Substitutions in a minibinder against a peptidase C39 domain-containing protein

The target, a peptidase C39 domain-containing protein from Pseudomonadota: MSKLINVPYIKQPKGTAKCGAACAAMIVKHYSNVRVDLDDVWNAISDISPEQGRKYCRTYKIGAYLTSQHFDCVTVRYSSLKDLLEFCNVNGVAPIINHKSFDNPTGGHFSVVKNISAGNVLINDPENKKRISVTLSDLERMAIRGGKLDEVGGNTAIIPIFDKFTLTTRKCLSCENEINTSFTNAINSAFKKNVVEAELCQSCDVFNTLK

The starting minibinder, 64 residues long: SLDDFYSAEDLAVFEDIVRREYGPDIPNAGILALLDEIGLDDLTPEELAEYRAWKEKNRARFSN

Here is the predicted structure of the unmutated complex.
Amino acid sequence: MSKLINVPYIKQPKGTAKCGAACAAMIVKHYSNVRVDLDDVWNAISDISPEQGRKYCRTYKIGAYLTSQHFDCVTVRYSSLKDLLEFCNVNGVAPIINHKSFDNPTGGHFSVVKNISAGNVLINDPENKKRISVTLSDLERMAIRGGKLDEVGGNTAIIPIFDKFTLTTRKCLSCENEINTSFTNAINSAFKKNVVEAELCQSCDVFNTLK
Amino acid sequence: SLDDFYSAEDLAVFEDIVRREYGPDIPNAGILALLDEIGLDDLTPEELAEYRAWKEKNRARFSN
């Protein structure tokens, strides 16, 4: 039965870089009905910049944090945002999408994506609670990998998968820790093409391309 | 508008998606209940007052 993935909204504190922490907290509240301390999440997912001495969010640590909260969670590079979001929607999964901020397009950002239908996407944007929808076209444009020194890593999604898919794993090419491949196998089989192109190791931050 | 909590455009998108997921016959009161589930908890008292005022202004839309 298809239903709205009605993820509760948690805002990031104004003027902070805590969008990824807010998104992770939204996922935990939705699936576990627990409101985690946003500063605890932020400490788990950030590193200190050696150049500036301030904390910044690490994408691979968002997935690692959610895994530590007893969710099976994967981080992937995708070729088609539309196909990714449709597959997540059909499977009752709300991914976190990395994209340029709609309020400040030079800055990187994260939002939870809830639903997609007819070229429109429901989101929880932790920076703006009133932005409950965007067009798929606009989200694609803001989420696309630039290929150069772009602030957005691009084409990257963090997906809480739980036990929805038959478990398969492989070892990270860099650190030999396990990478959950169940989502990749399921979505790529469903579309008969590589909608997911690589899996991010949530231990060492290395993308592992498919064979 | 400056005083609108949700824009009419965003609300129409939400309603369309809800009707596609739950069927076209879902009552408008059911759509409003799903909107409430997003997070009244995360509103300041001022924001909650704004939201309640917005709902009152839109009562006819949600009275079905």

The site combines strands and loops. The binder's first helix lies across the target strands bearing Ser117, Asn120, Leu122 and Ser133, and its second helix meets target Leu4, Asn6 and Tyr9. Its loops and third helix reach the target's basic residues Lys11, Arg35, Lys129 and Lys130.

All structures and binding outcomes here are computed, with no experiment behind them. Each candidate is made from the parent sequence, the best binder so far, and its substitutions are kept only where stated.

1. With tryptophan in place of Phe14, affinity for the target is predicted to stay about the same. This first-helix position still rests on target Leu122, and the larger ring also reaches Leu4. The nonpolar patch seems to accept either aromatic residue, and the parent keeps phenylalanine.

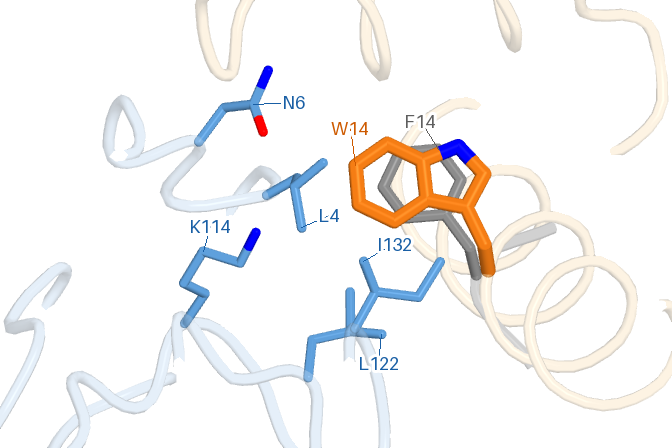
Tryptophan in place of Phe14 near target Leu4 and Leu122, with the old side chain gray, the new one orange and target residues blue. Here and below, any dashes link polar atoms that lie close in one sampled model; some don't hold up in repeat predictions, and the text doesn't count them.

2. Glycine in place of Phe5, serine in place of Thr44 and aspartate in place of Glu50 are together expected to lower affinity. In the parent, Phe5 lies against target Lys130, while Thr44 and Glu50 only graze the target. The candidate cannot be placed reliably. Losing the ring is a plausible cause, though it is not isolated.

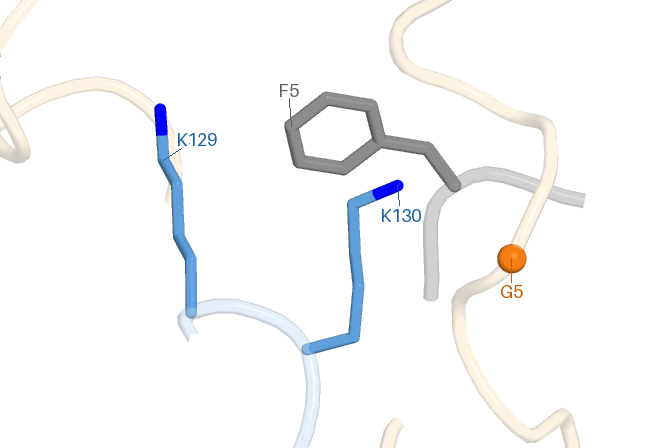
Glycine in place of Phe5, near target Lys129 and Lys130.

3. Should the binder adopt tyrosine in place of Val13, methionine in place of Phe14 and tryptophan in place of Val18, its predicted grip weakens. The original first-helix residues face target Asn120, Ser133, Leu122 and, marginally, Leu4. No dependable arrangement emerges, perhaps because large rings crowd spaces that suit valine.

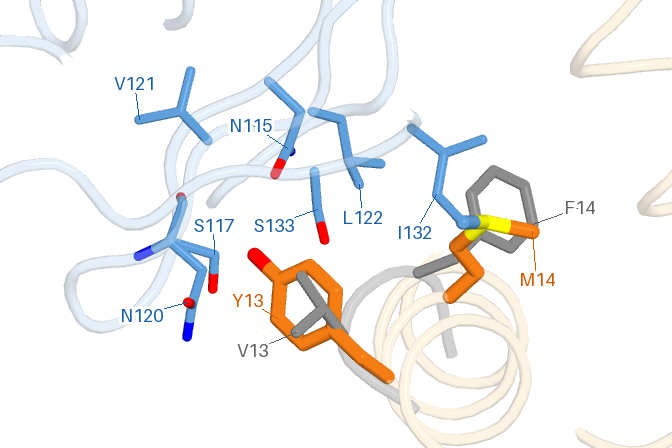
Tyrosine in place of Val13 and methionine in place of Phe14, near target Asn120, Leu122 and Ser133.

4. When asparagine in place of Val13, glutamine in place of Ile17 and tryptophan in place of Val18 are modeled, the complex is destabilized. Ile17 normally covers target Asn115, Ser117 and Leu122; the new contacts are uncertain. Polar amides may cover these strands poorly, but the tryptophan, shared with the previous candidate, could also be responsible.

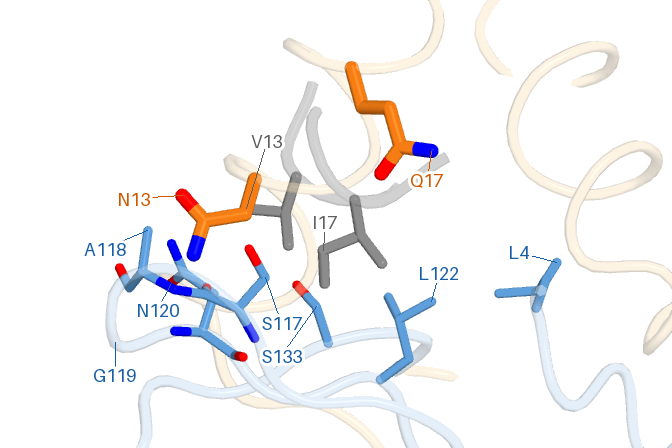
Glutamine in place of Ile17 and asparagine in place of Val13, overlaid on the parent's pose near target Ser117, Asn120 and Leu122.

5. With phenylalanine in place of Ile26, predicted affinity rises sharply. Neither side chain at this loop position touches the target steadily, so direct contact does not explain the gain. Elsewhere, binder Phe5 reaches target Lys129, Val18 meets target Leu4, and Glu21 hydrogen-bonds to target Asn115. The ring may help settle the binder's own helices. This candidate becomes the parent sequence.

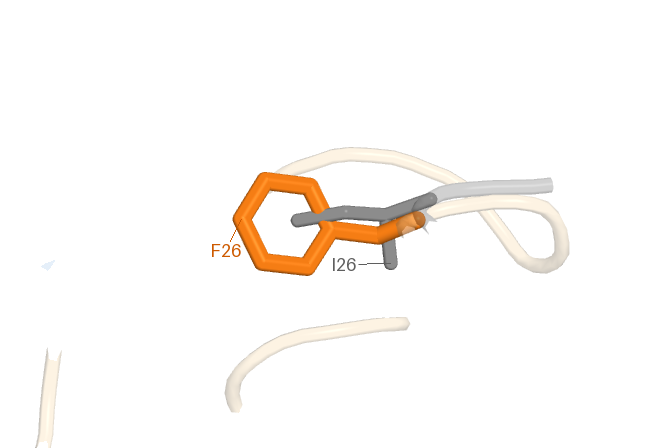
Phenylalanine in place of Ile26, with no target residue close enough to draw.

6. Alanine in place of Ile38 is expected to lower affinity. This second-helix residue keeps its main-chain hydrogen bond to target Tyr9, but binder Val18 and Leu34 lose their packing against target Leu4. Isoleucine's nonpolar bulk probably supports the surrounding interface.

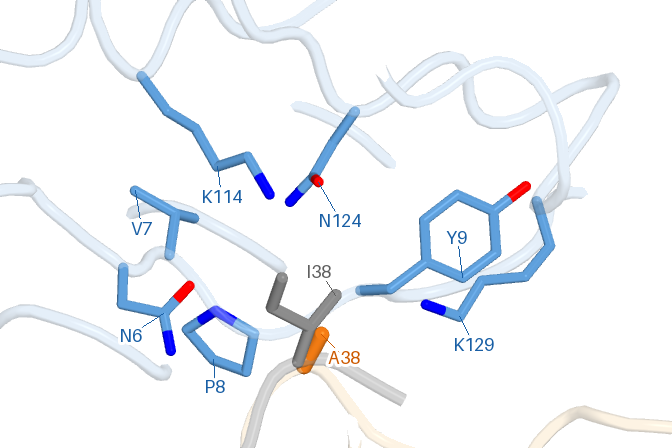
Alanine in place of Ile38, near target Asn6 and Tyr9.

7. Should lysine be adopted in place of Phe5, the target is predicted to be held far more weakly. The parent's ring lies along target Lys129 and Lys130, whereas the candidate finds no convincing position. Lysine removes a flat packing surface and likely adds charge repulsion.

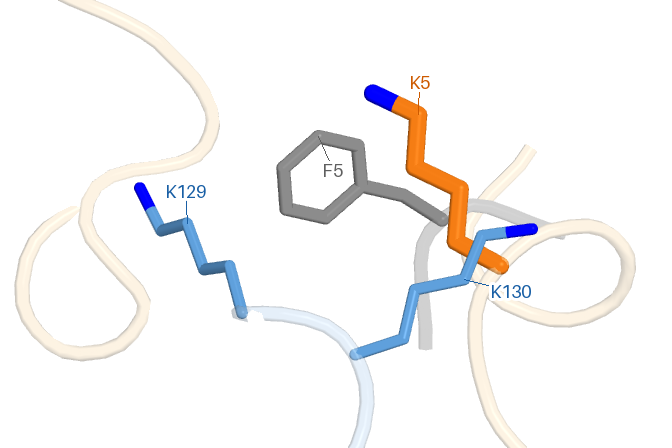
Lysine in place of Phe5, near target Lys129 and Lys130.

8. When methionine is modeled in place of Leu43, the complex is stabilized. Leucine in this loop presses on target Lys129, while methionine only brushes it and Lys11. However, binder Asp42 gains a salt bridge to target Lys11 and contact with Tyr9, and binder Ile38 meets target Asn6. The flexible, unbranched chain may let its neighbors settle. Met43 is kept.

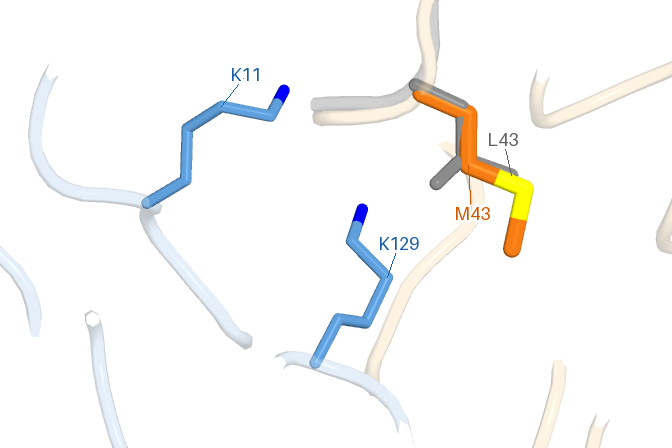
Methionine in place of Leu43, near target Lys11 and Lys129.

9. With leucine in place of Phe5, predicted affinity falls steeply. Leucine still touches target Lys130, yet binder Glu21 loses its bond to target Asn115, and Asp42 its packing against target Tyr9 and Lys11. Hydrophobicity alone seems insufficient in this loop, where the variants point to a need for the ring.

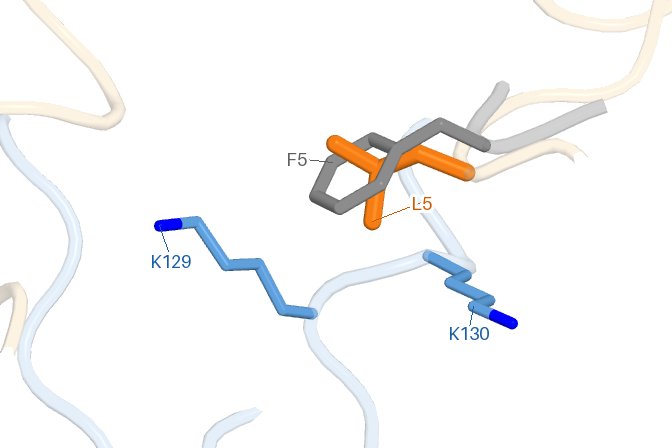
Leucine in place of Phe5, near target Lys129 and Lys130.

10. Leucine in place of Asp10, glutamate in place of Ile17 and glutamine in place of Glu50 are expected to lower affinity greatly. They remove a hydrogen-bond partner for target Ser133, put charge beside target Leu122, and neutralize the salt-bridge partner of target Lys130. The binder's placement becomes uncertain, and any of these changes could be the cause.

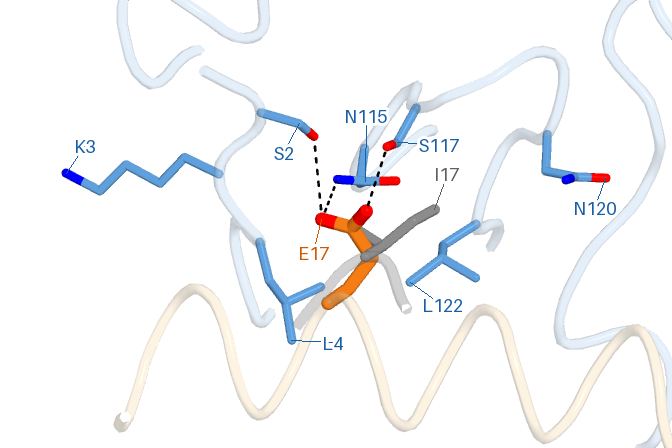
Glutamate in place of Ile17, near target Asn115, Ser117 and Leu122.

11. Should asparagine be adopted in place of Glu47, the computed hold on the target is much weaker. From the third helix, glutamate forms salt bridges with target Lys11 and Lys129. The candidate yields no trustworthy geometry, plausibly because a shorter, neutral side chain cannot replace those pairings.

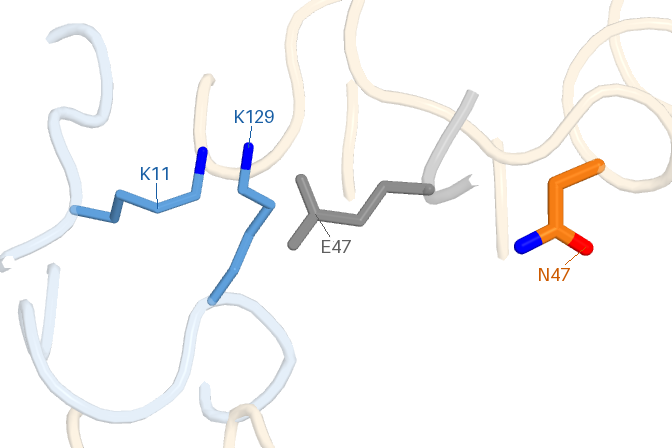
Asparagine in place of Glu47, overlaid on the parent's pose near target Lys11 and Lys129.

12. When valine in place of Ile17, serine in place of Glu37 and glutamine in place of Ile38 are modeled, the complex is strongly destabilized. Valine no longer reaches target Ser117 or Asn120. Serine keeps the hydrogen bond to target Asn6, and glutamine trades packing for bonds to target Asn6 and Lys114. The new polar contacts apparently cannot offset the losses, though no single substitution can be blamed.

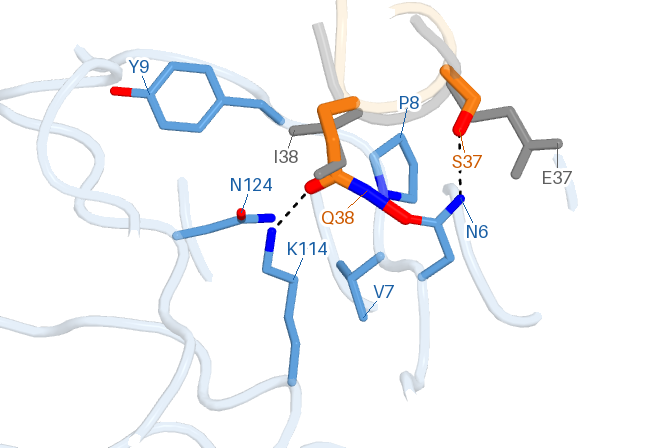
Glutamine in place of Ile38 and serine in place of Glu37, near target Asn6, Tyr9 and Lys114.

13. With aspartate in place of Leu2, isoleucine in place of Gly39 and serine in place of Asn64, predicted affinity increases. Binder positions 2 and 64 make no lasting target contact before or after. In the second helix, isoleucine lies against target Tyr9 and Lys129, where glycine hardly reaches the lysine. That packing is a likely contributor, but is not tested alone. All three substitutions enter the parent sequence.

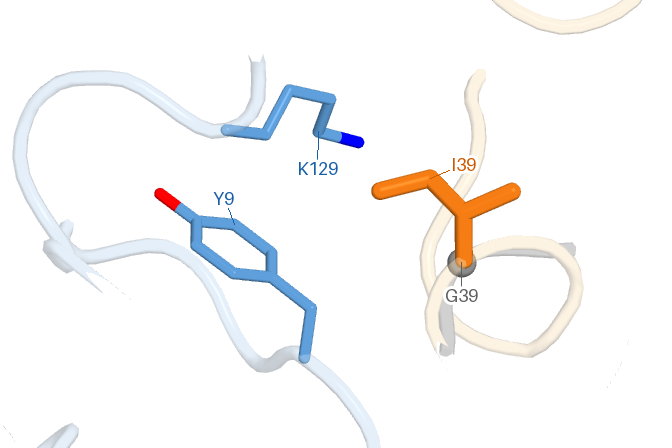
Isoleucine in place of Gly39, near target Tyr9 and Lys129.

14. Glutamine in place of Leu34 is expected to lower affinity sharply. This second-helix leucine nestles against target Leu4 and Asn6, and its backbone bonds to the latter. The candidate's contacts cannot be assigned reliably, but an amide is presumably a poor partner for the target's leucine.

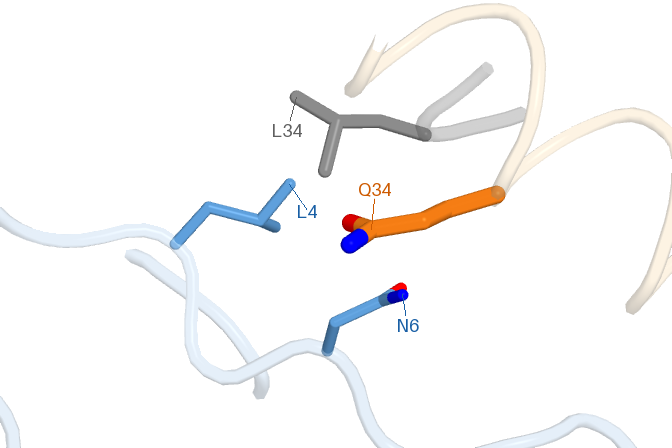
Glutamine in place of Leu34, near target Leu4 and Asn6.

15. Should glutamine be adopted in place of Phe14, predicted binding is far weaker. The ring spans target Leu122 and Ile132, whereas glutamine merely skims Leu122. Since tryptophan is tolerated, this patch appears to need a broad nonpolar surface.

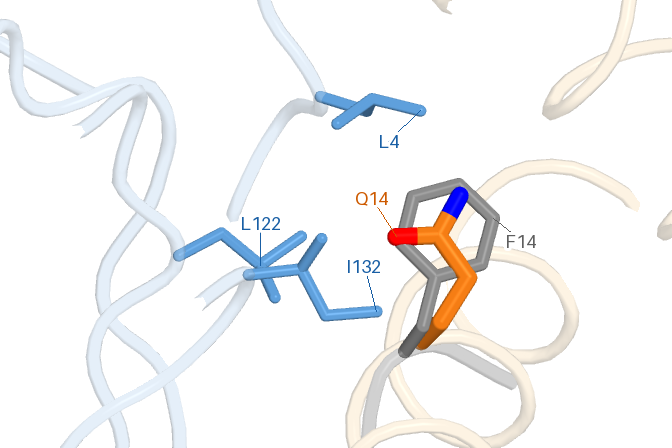
Glutamine in place of Phe14, near target Leu122 and Ile132.

16. When serine is modeled in place of Ile38, the complex is greatly destabilized. The binder shifts, and position 38 loses both its packing against target Asn6 and its main-chain bond to Tyr9. Binder Phe5 also leaves target Lys129 and Lys130. As with alanine, a small side chain seems unable to seat this helix well.

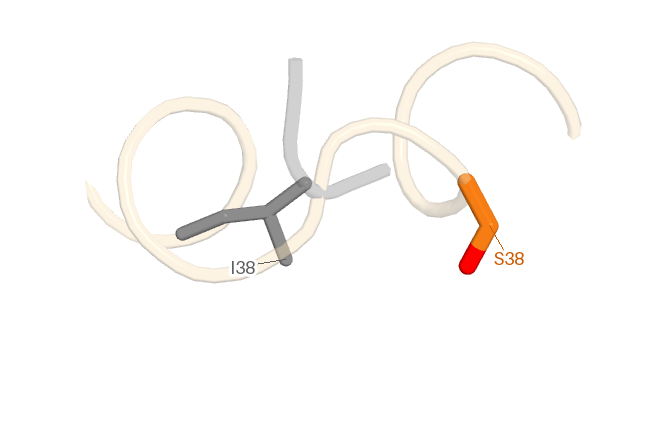
Serine in place of Ile38, with the parent overlaid on the candidate's pose and no target residue close enough to draw.

17. With asparagine in place of Asp42, predicted affinity drops heavily. This loop aspartate forms salt bridges with target Lys11 and Arg35, backed by packing and hydrogen bonds involving the main chain. Asparagine manages only a hydrogen bond to Arg35. The two are similar in size, so charge is probably what matters.

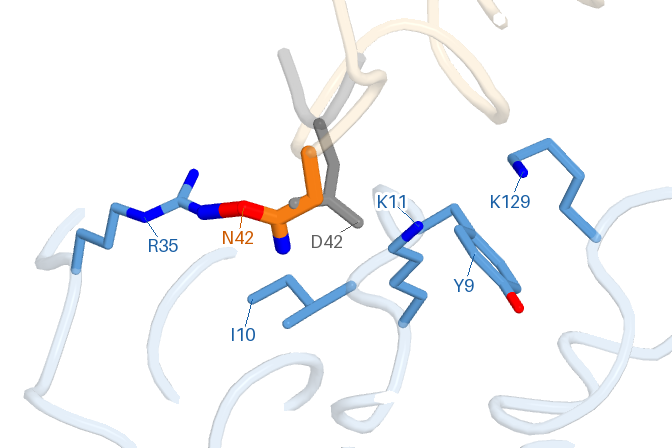
Asparagine in place of Asp42, near target Lys11 and Arg35.

18. Tryptophan in place of Met43 is expected to lower affinity greatly. It makes fuller contact with target Lys129, but binder Ile39 loses target Tyr9 and Lys129, and Leu34 loses its packing against target Asn6. Like leucine, it touches more than methionine yet fares worse, suggesting that this position should leave its neighbors room.

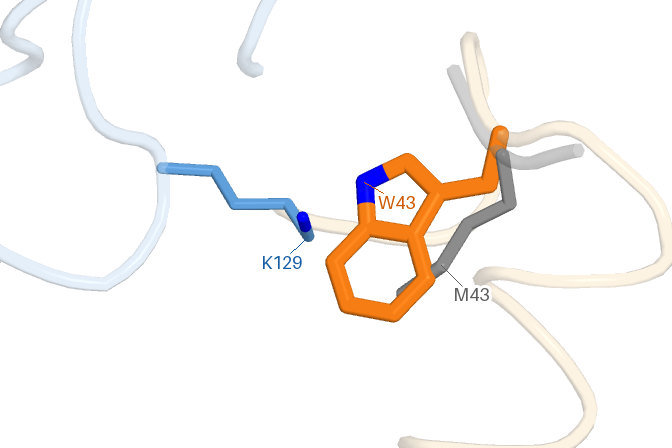
Tryptophan in place of Met43, near target Lys129.

The best design is candidate 13, which carries Asp2, Phe26, Ile39, Met43 and Ser64. It has a confidently modeled interface and is predicted to bind far better than the starting minibinder.

Its sequence: SDDDFYSAEDLAVFEDIVRREYGPDFPNAGILALLDEIILDDMTPEELAEYRAWKEKNRARFSS

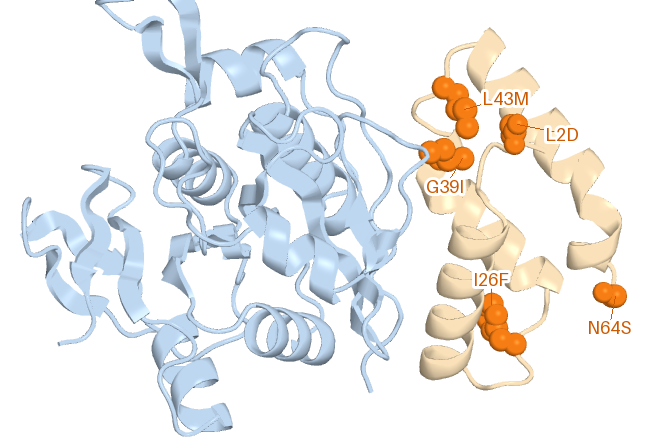
The final complex, with the target pale blue, the binder pale orange and side chains that differ from the start as orange spheres.

The predictions favor a nonpolar binder face against target Leu4, Leu122 and Ile132, with an aromatic residue at binder position 14, leucine at 34 and probably isoleucine at 17. They also favor isoleucine at 38, whose backbone pairs with target Tyr9, and probably at 39; positions 17 and 39 are tested only in combination. Toward the target's lysines and Arg35, they favor phenylalanine at binder position 5 and negative charges at 42 and 47. Binder Phe26 and Met43 appear to help indirectly. The changes to avoid are polar residues on the nonpolar face, small residues at 38, loss of the ring at 5, neutralized acids at 42 or 47, and a bulky ring at 43.